# Substitutions in a nanobody designed against S23 ribosomal protein

The target was bacterial S23 ribosomal protein.

Target sequence: MGIKRFEDIQAWQKARELVREIYKICNFGELSKDYGLKNQICRASVSCMSNIAEGFTRKSHKDFAHFLDIARGSATEVQSLLYVALDVNYINQHEFDKLYKKAEETISLIAGLTTYLRKDSS

Starting nanobody sequence: EVQLVESGGGLVQPGGSLRLSCAASGFTFKFYFMSWVRQAPGKGLEWIGRIYHSGVTKYNPSLKSLVTISRDNSKNTLYLQMNSLRAEDTATYYCARNDLFVNSFDYWGQGTTVTVSS

Predicted complex (target, then binder):
Amino acid sequence: MGIKRFEDIQAWQKARELVREIYKICNFGELSKDYGLKNQICRASVSCMSNIAEGFTRKSHKDFAHFLDIARGSATEVQSLLYVALDVNYINQHEFDKLYKKAEETISLIAGLTTYLRKDSS
Amino acid sequence: EVQLVESGGGLVQPGGSLRLSCAASGFTFKFYFMSWVRQAPGKGLEWIGRIYHSGVTKYNPSLKSLVTISRDNSKNTLYLQMNSLRAEDTATYYCARNDLFVNSFDYWGQGTTVTVSS
Repeated sequence: MGIKRFEDIQAWQKARELVREIYKICNFGELSKDYGLKNQICRASVSCMSNIAEGFTRKSHKDFAHFLDIARGSATEVQSLLYVALDVNYINQHEFDKLYKKAEETISLIAGLTTYLRKDSS
Repeated sequence: EVQLVESGGGLVQPGGSLRLSCAASGFTFKFYFMSWVRQAPGKGLEWIGRIYHSGVTKYNPSLKSLVTISRDNSKNTLYLQMNSLRAEDTATYYCARNDLFVNSFDYWGQGTTVTVSS
């Protein structure tokens, strides 16, 4: 099936949801005042979303897969930074679990596409 | 050609357990997400859950406590474990392959029927 727009890619859609939820926590409480952590986690979440879109515009499956690796790494970085936010009490366990799972689902969708694009071509 | 063949359905008593299998062929199973969907008599389709190629699962919240989805990539087989079955779980259960790009199903099995009855 031909995909015409990056907006149709479910991995991108899930990454967009993750960005939306990350910005919600970035705009409230003590996290909103910690510009260092806030900037890092918000940037990582946006990087995930943007690298999926940029990879889609590339001509080859190899290039697309490369950008998807970057996107997956950025979503993993969000997971790591969520531990920092939890440990310094900027978010509670419930918020942590919700965001961590959304990142995990995003990573899984990205990994599925990456594996598909790389199937035994090497 | 892509084929998905469900098995393991049958009659089970209320409170019982049942494990359904879906044998996949005609594609590289380990690269695809897979879902289970059911249809009770006279009702619409109800999504049960999916399993990503990595083994990560996502479930319909209303069924999460009742079901476990797993896969064996070496046997090209998808599984649905159902526990504490009730009459309302009577349905035809379908194995479906998720599209990797869009949130839809591109191939379906013919289904296996589960009847929960005394």

All structures and changes in binding described here were predicted by computation, and none was confirmed by measurement.

## Mutant 1: K58->E

Checked in silico, K58->E looked like a large upgrade on the starting design. In the binder's CDR2 loop, K58 (numbered sequentially along the chain) had formed a salt bridge with target E105 while lying near the like charge of target K14. Glutamate reversed this arrangement, pairing with K14 and resting against the negative E105.

Elsewhere, binder H53 gained contact with target S108, and binder R50 came close to K14. The result suggested that complementing K14 mattered more than complementing E105. This mutant became the reference, the best design so far, on which further substitutions were made and judged.

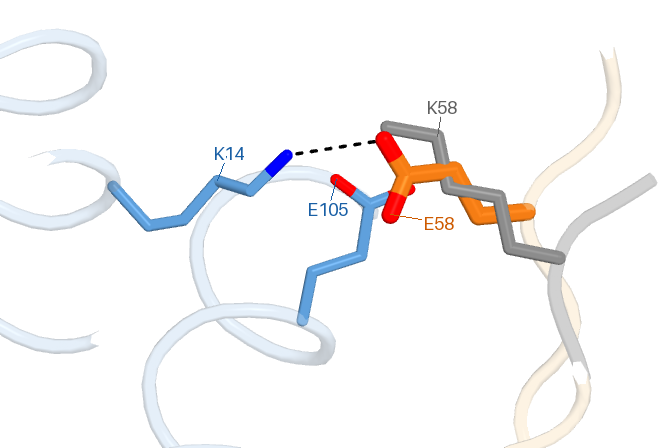
K58->E with target K14 and E105, showing the old side chain in gray, the new one in orange and target residues in blue. Dashes in these pictures mark polar contacts in a single prediction; the text goes by what most predictions agree on, which may be fewer bonds.

## Mutant 2: N103->H

Following N103->H, the binder was predicted to hold the target much less tightly than the reference did. In CDR3, N103 had only grazed target Q10 and Q13, whereas histidine pressed against Q10. The larger ring may have crowded a residue that was hydrogen-bonded to several other positions in this loop.

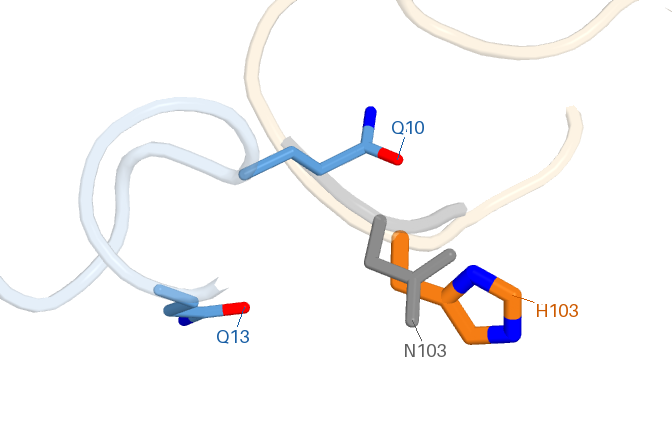
N103->H beside target Q10 and Q13.

## Mutant 3: H53->F

H53->F probably left the binder with a much weaker grip, according to the modelling. This CDR2 histidine had rested on target S108 and A111, while phenylalanine lay against A111 and G112. Histidine's polar ring may have suited the serine better, or the larger phenyl ring may have fitted poorly against the helix.

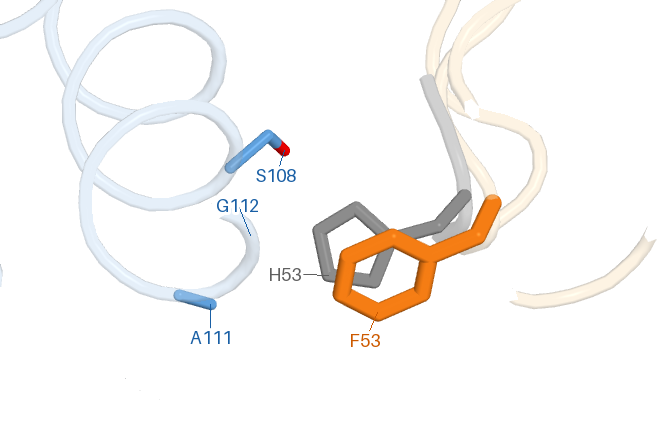
H53->F with target S108, A111 and G112.

## Mutant 4: V102->N

Tested computationally, V102->N looked like a severe downgrade. In CDR3, V102 had touched target I3 and D8 and made a backbone hydrogen bond with Q10. The mutant could not be placed reliably on the target, so its contacts were unknown. A polar amide was plausibly a poor replacement for valine beside the hydrophobic I3.

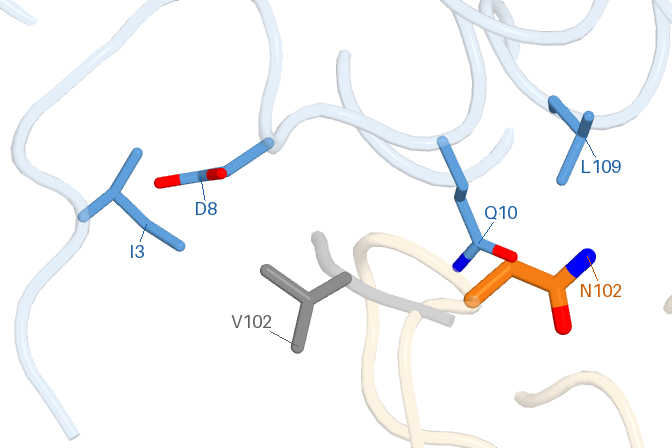
V102->N laid onto the reference's pose, with target I3, D8, Q10 and L109.

## Mutant 5: Y52->F

After Y52->F, the binder was expected to bind less tightly. Both rings at this CDR2 position lay against target E105, S108 and L109, so the contacts did not explain the loss. Since the substitution removed only a hydroxyl, that group seemed useful, perhaps because it suited the polar E105 and S108.

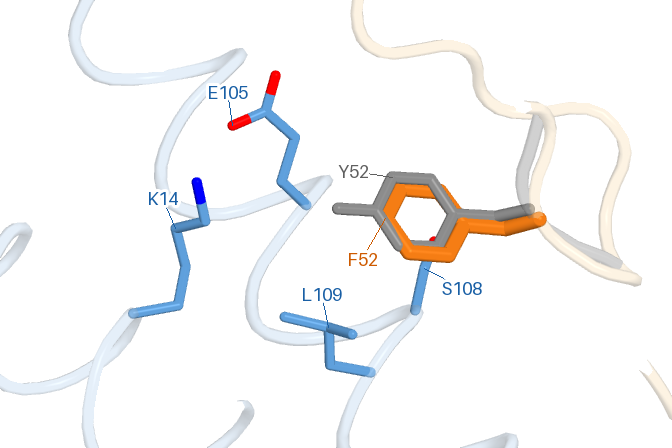
Y52->F with target K14, E105, S108 and L109.

## Mutant 6: H53->L

H53->L most likely left predicted binding about as tight as before. Leucine traded histidine's contacts with target S108 and A111 for G112 and T115, and binder S54 lost its hydrogen bond to S108. The new contacts may have offset those losses. Leaving S108 was therefore not always costly, which pointed to shape as phenylalanine's problem here. The reference kept H53.

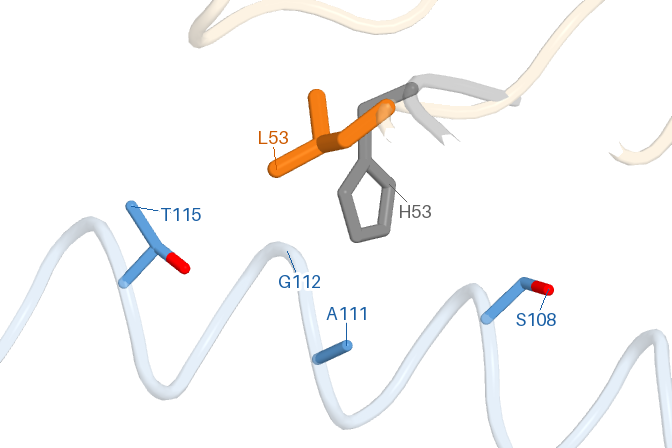
H53->L with target S108, A111, G112 and T115.

## Mutant 7: R50->W

In silico, R50->W appeared to be a major step down. In CDR2, R50 had hydrogen-bonded to target Q10 despite sitting near the positive target K14. No dependable bound structure emerged for the mutant. Any relief from removing the charge was presumably outweighed by losing arginine's long polar reach or by having to fit a bulky, rigid ring.

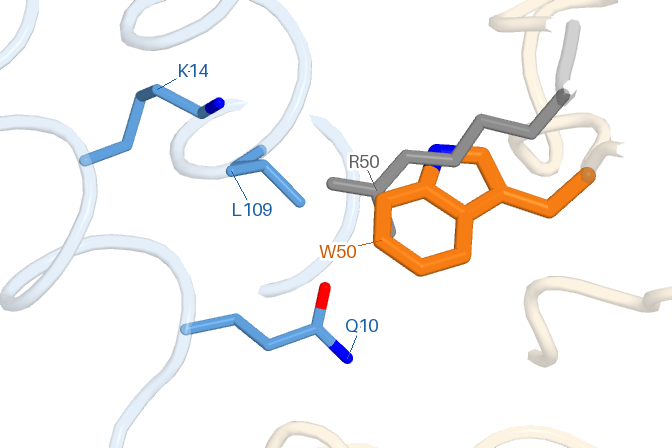
R50->W near target Q10, K14 and L109.

## Mutant 8: E58->F

Following E58->F, the binder was predicted to bind more weakly. Phenylalanine leaned on target K101 and E105 but could not keep the salt bridge with K14. Binder Y52 gained a hydrogen bond to E105, while binder R50 lost both its bond to target Q10 and its closeness to K14, and binder H53 left target S108. With lysine and phenylalanine both trailing glutamate, a negative charge facing K14 seemed valuable.

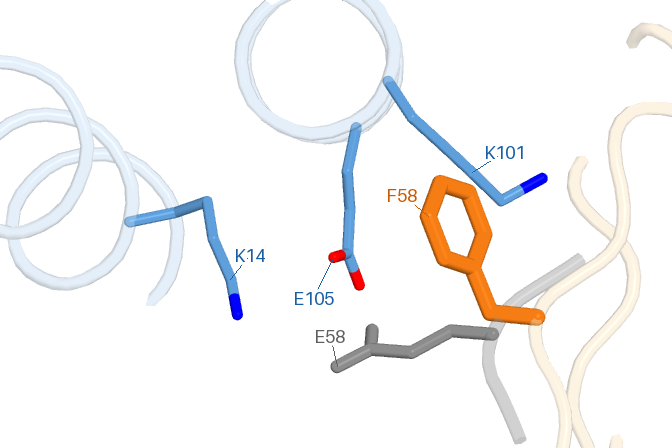
E58->F with target K14, K101 and E105.

## Mutant 9: F101->I

By the computed comparison, F101->I probably tightened binding. In CDR3, F101 had nestled among target I3, I9, F56 and L113. Isoleucine kept L113 and met M1 and Y116 in place of the others, while the backbone-to-backbone hydrogen bond with target Q10 survived. Binder V102 lost its contact with I3.

This hydrophobic patch apparently did not require an aromatic partner, and the smaller, branched side chain may have fitted more comfortably. The mutant, carrying E58 and I101, became the reference.

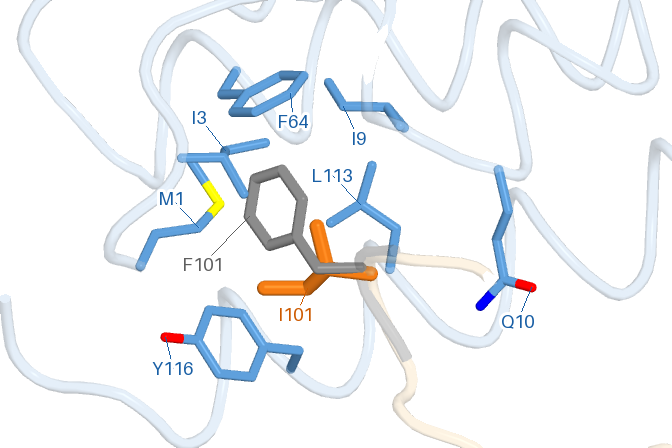
F101->I among target residues including M1, I3, I9, Q10, L113 and Y116.

## Mutant 10: Y52->M

Checked by computation, Y52->M looked far weaker than the new reference. Methionine touched the same target residues as tyrosine: E105, S108 and L109. Binder V56 also reached E105, and binder R50 was no longer close to target K14. Neither shift readily explained the loss, but a flexible chain may have covered the helix less well than a flat, rigid ring.

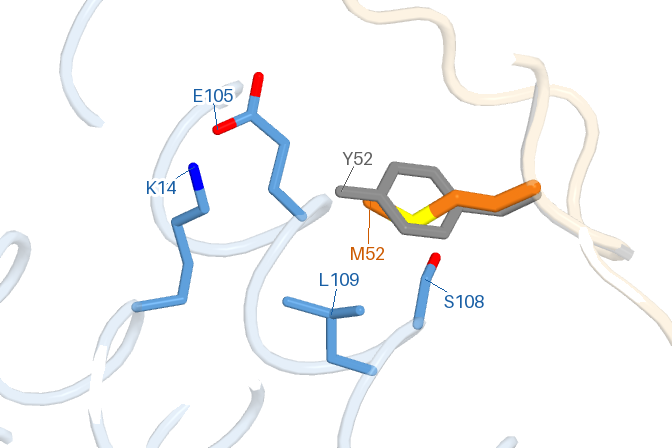
Y52->M beside target K14, E105, S108 and L109.

## Mutant 11: F31->V

After F31->V, the binder was expected to bind about as tightly as the reference. In CDR1, F31 had spanned target T115 and K119, whereas the shorter valine reached only T115. The ring's contact with K119 thus seemed to contribute little. The substitution was not carried forward.

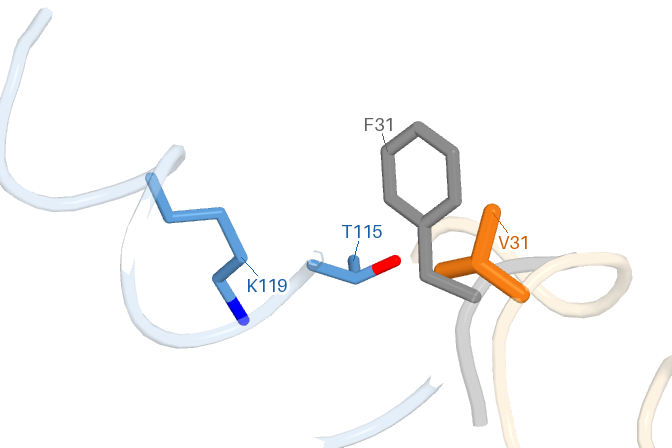
F31->V with target T115 and K119.

## Mutant 12: Y52->R

Y52->R probably left the binder much less tightly bound, as modelled. Tyrosine had covered target E105, S108 and L109, but the arginine mutant had no trustworthy placement. Although arginine could in principle pair with E105, it would also add positive charge near target K14. As with methionine, losing the ring may have been an important cost.

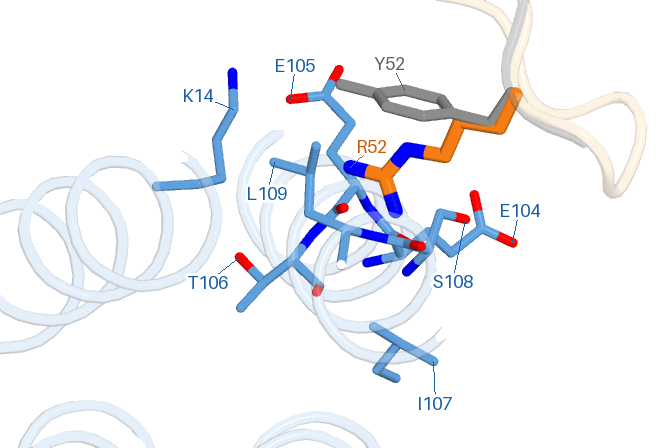
Y52->R laid onto the reference's pose, with target K14 and E104 through L109.

## Mutant 13: D99->N

Examined in silico, D99->N looked like an upgrade. Both residues at this CDR3 position made a backbone hydrogen bond with target Q10, so the contacts offered no explanation. Asparagine is close to aspartate in size but uncharged, and it may have been easier to shield from water on binding. N99 joined E58 and I101 in the new reference.

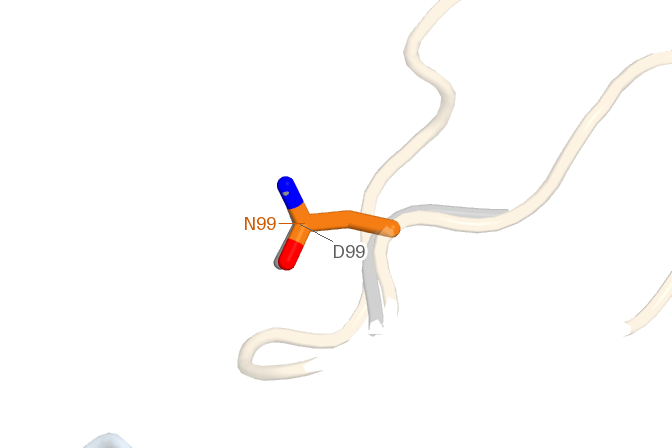
D99->N, with no target residue near enough to be drawn.

## Mutant 14: S54->D

Following S54->D, predicted affinity stayed about level. Serine and aspartate at this CDR2 position both hydrogen-bonded to target S108. Either side chain can accept such a bond, and the added charge seemed to bring no net benefit. The reference retained S54.

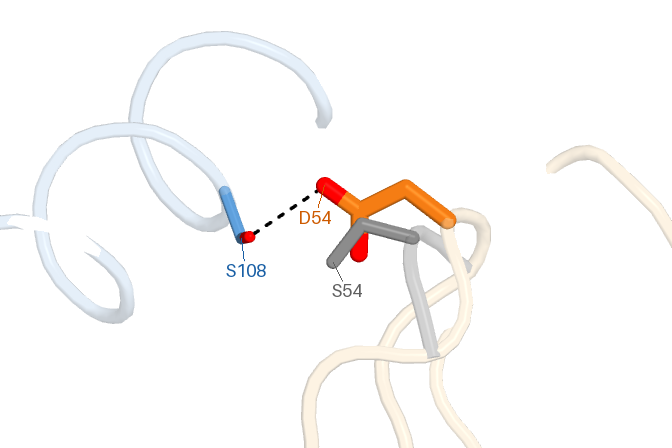
S54->D beside target S108.

## Mutant 15: T57->I

T57->I most likely left the modelled binding much as it was. This CDR2 position made a backbone hydrogen bond with target K101 both before and after the substitution. A main-chain contact can persist through a change of side chain, which probably explained the tolerance. T57 was kept.

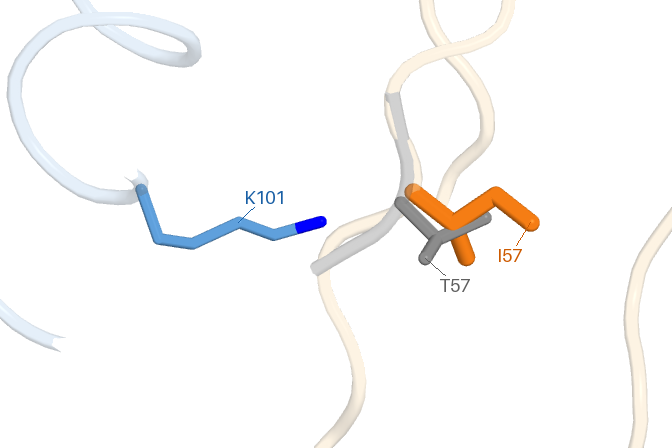
T57->I beside target K101.

## Mutant 16: V102->F

Checked in silico, V102->F looked like a wash. Phenylalanine preserved valine's contact with target D8 and its backbone hydrogen bond with Q10, and it also reached I3. Binder Y32 gained a hydrogen bond to target K119, but binder F31 lost touch with K119 and binder I101 with target M1. These gains and losses may have cancelled, and V102 stayed in the reference.

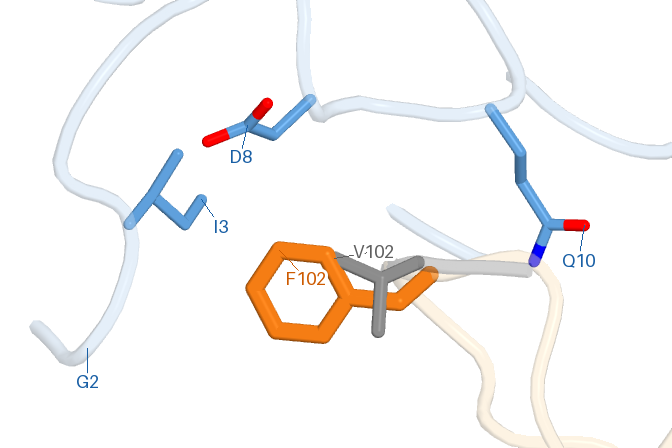
V102->F with target G2, I3, D8 and Q10.

## Mutant 17: L100->R

After L100->R, the binder was predicted to hold the target less tightly. In CDR3, L100 had sat against target G112 and Y116. Arginine kept Y116 and the backbone hydrogen bond with target Q10 but lost G112. Glycine leaves a shallow hollow on a helix, which a nonpolar leucine plausibly filled better than a long, charged side chain.

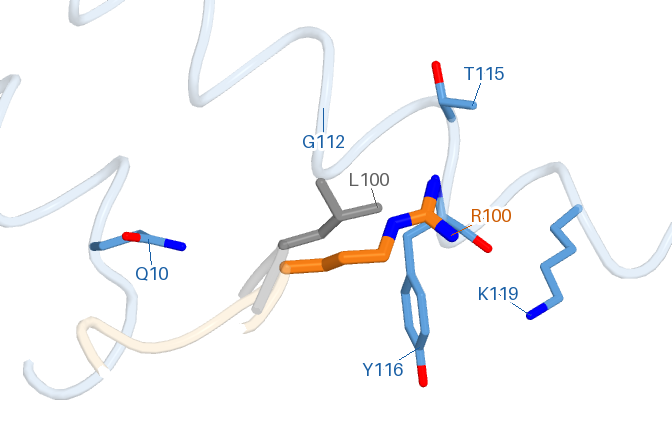
L100->R with target Q10, G112, T115, Y116 and K119.

## Mutant 18: V102->I

V102->I probably left binding about as tight, by the prediction. Like valine, isoleucine touched target D8 and made the backbone hydrogen bond with target Q10. Both are branched and hydrophobic, and the extra carbon found no new partner. The reference was unchanged.

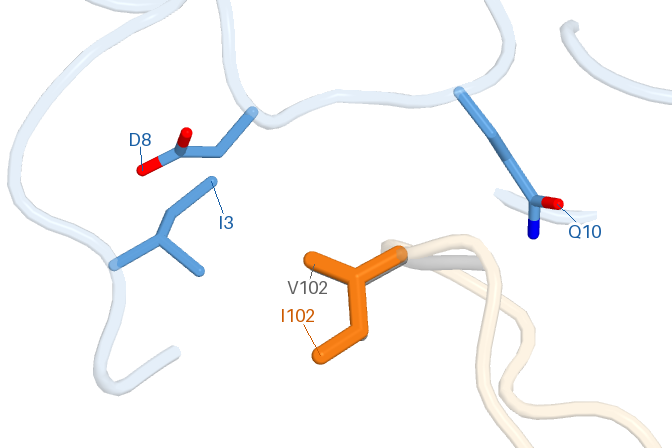
V102->I with target I3, D8 and Q10.

## The final design: K58->E, F101->I and D99->N

The best design overall was mutant 13, which carried these three substitutions. It was predicted to bind far more tightly than the starting nanobody, and its interface was modelled with confidence.

Final sequence: EVQLVESGGGLVQPGGSLRLSCAASGFTFKFYFMSWVRQAPGKGLEWIGRIYHSGVTEYNPSLKSLVTISRDNSKNTLYLQMNSLRAEDTATYYCARNNLIVNSFDYWGQGTTVTVSS

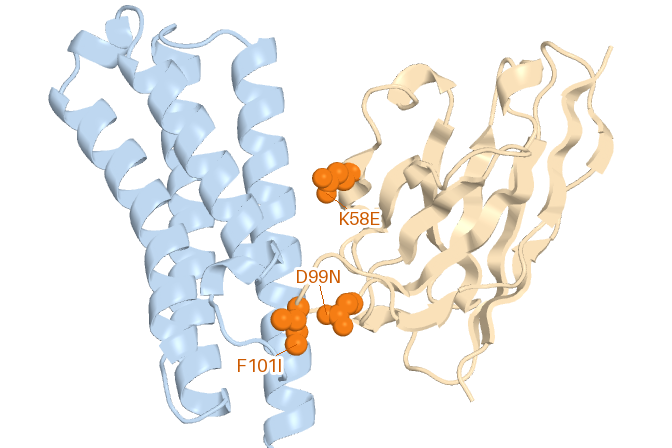
The whole final complex, with the target in pale blue, the binder in pale orange and the side chains that differ from the start as orange spheres.

## What this target wanted from a binder

The predictions favored a CDR3 that held target Q10 through backbone hydrogen bonds from binder positions 99 to 102. Neutral asparagine was preferred to aspartate at 99, and hydrophobic side chains suited the rest: leucine at 100 against target G112 and Y116, isoleucine at 101 against target M1, L113 and Y116, and valine, isoleucine or phenylalanine at 102.

In CDR2, they favored glutamate at 58 facing target K14, arginine at 50 reaching target Q10, and tyrosine at 52 across target E105, S108 and L109, where both ring and hydroxyl appeared to count. Binder positions 31, 54 and 57 each tolerated the one alternative tried, and 53 accepted histidine or leucine.

The binder residues to avoid, with the largest predicted costs, were tryptophan at 50, methionine or arginine at 52, phenylalanine at 53, lysine at 58, asparagine at 102 and histidine at 103. Phenylalanine at 52 or 58 and arginine at 100 carried smaller but still clear predicted losses.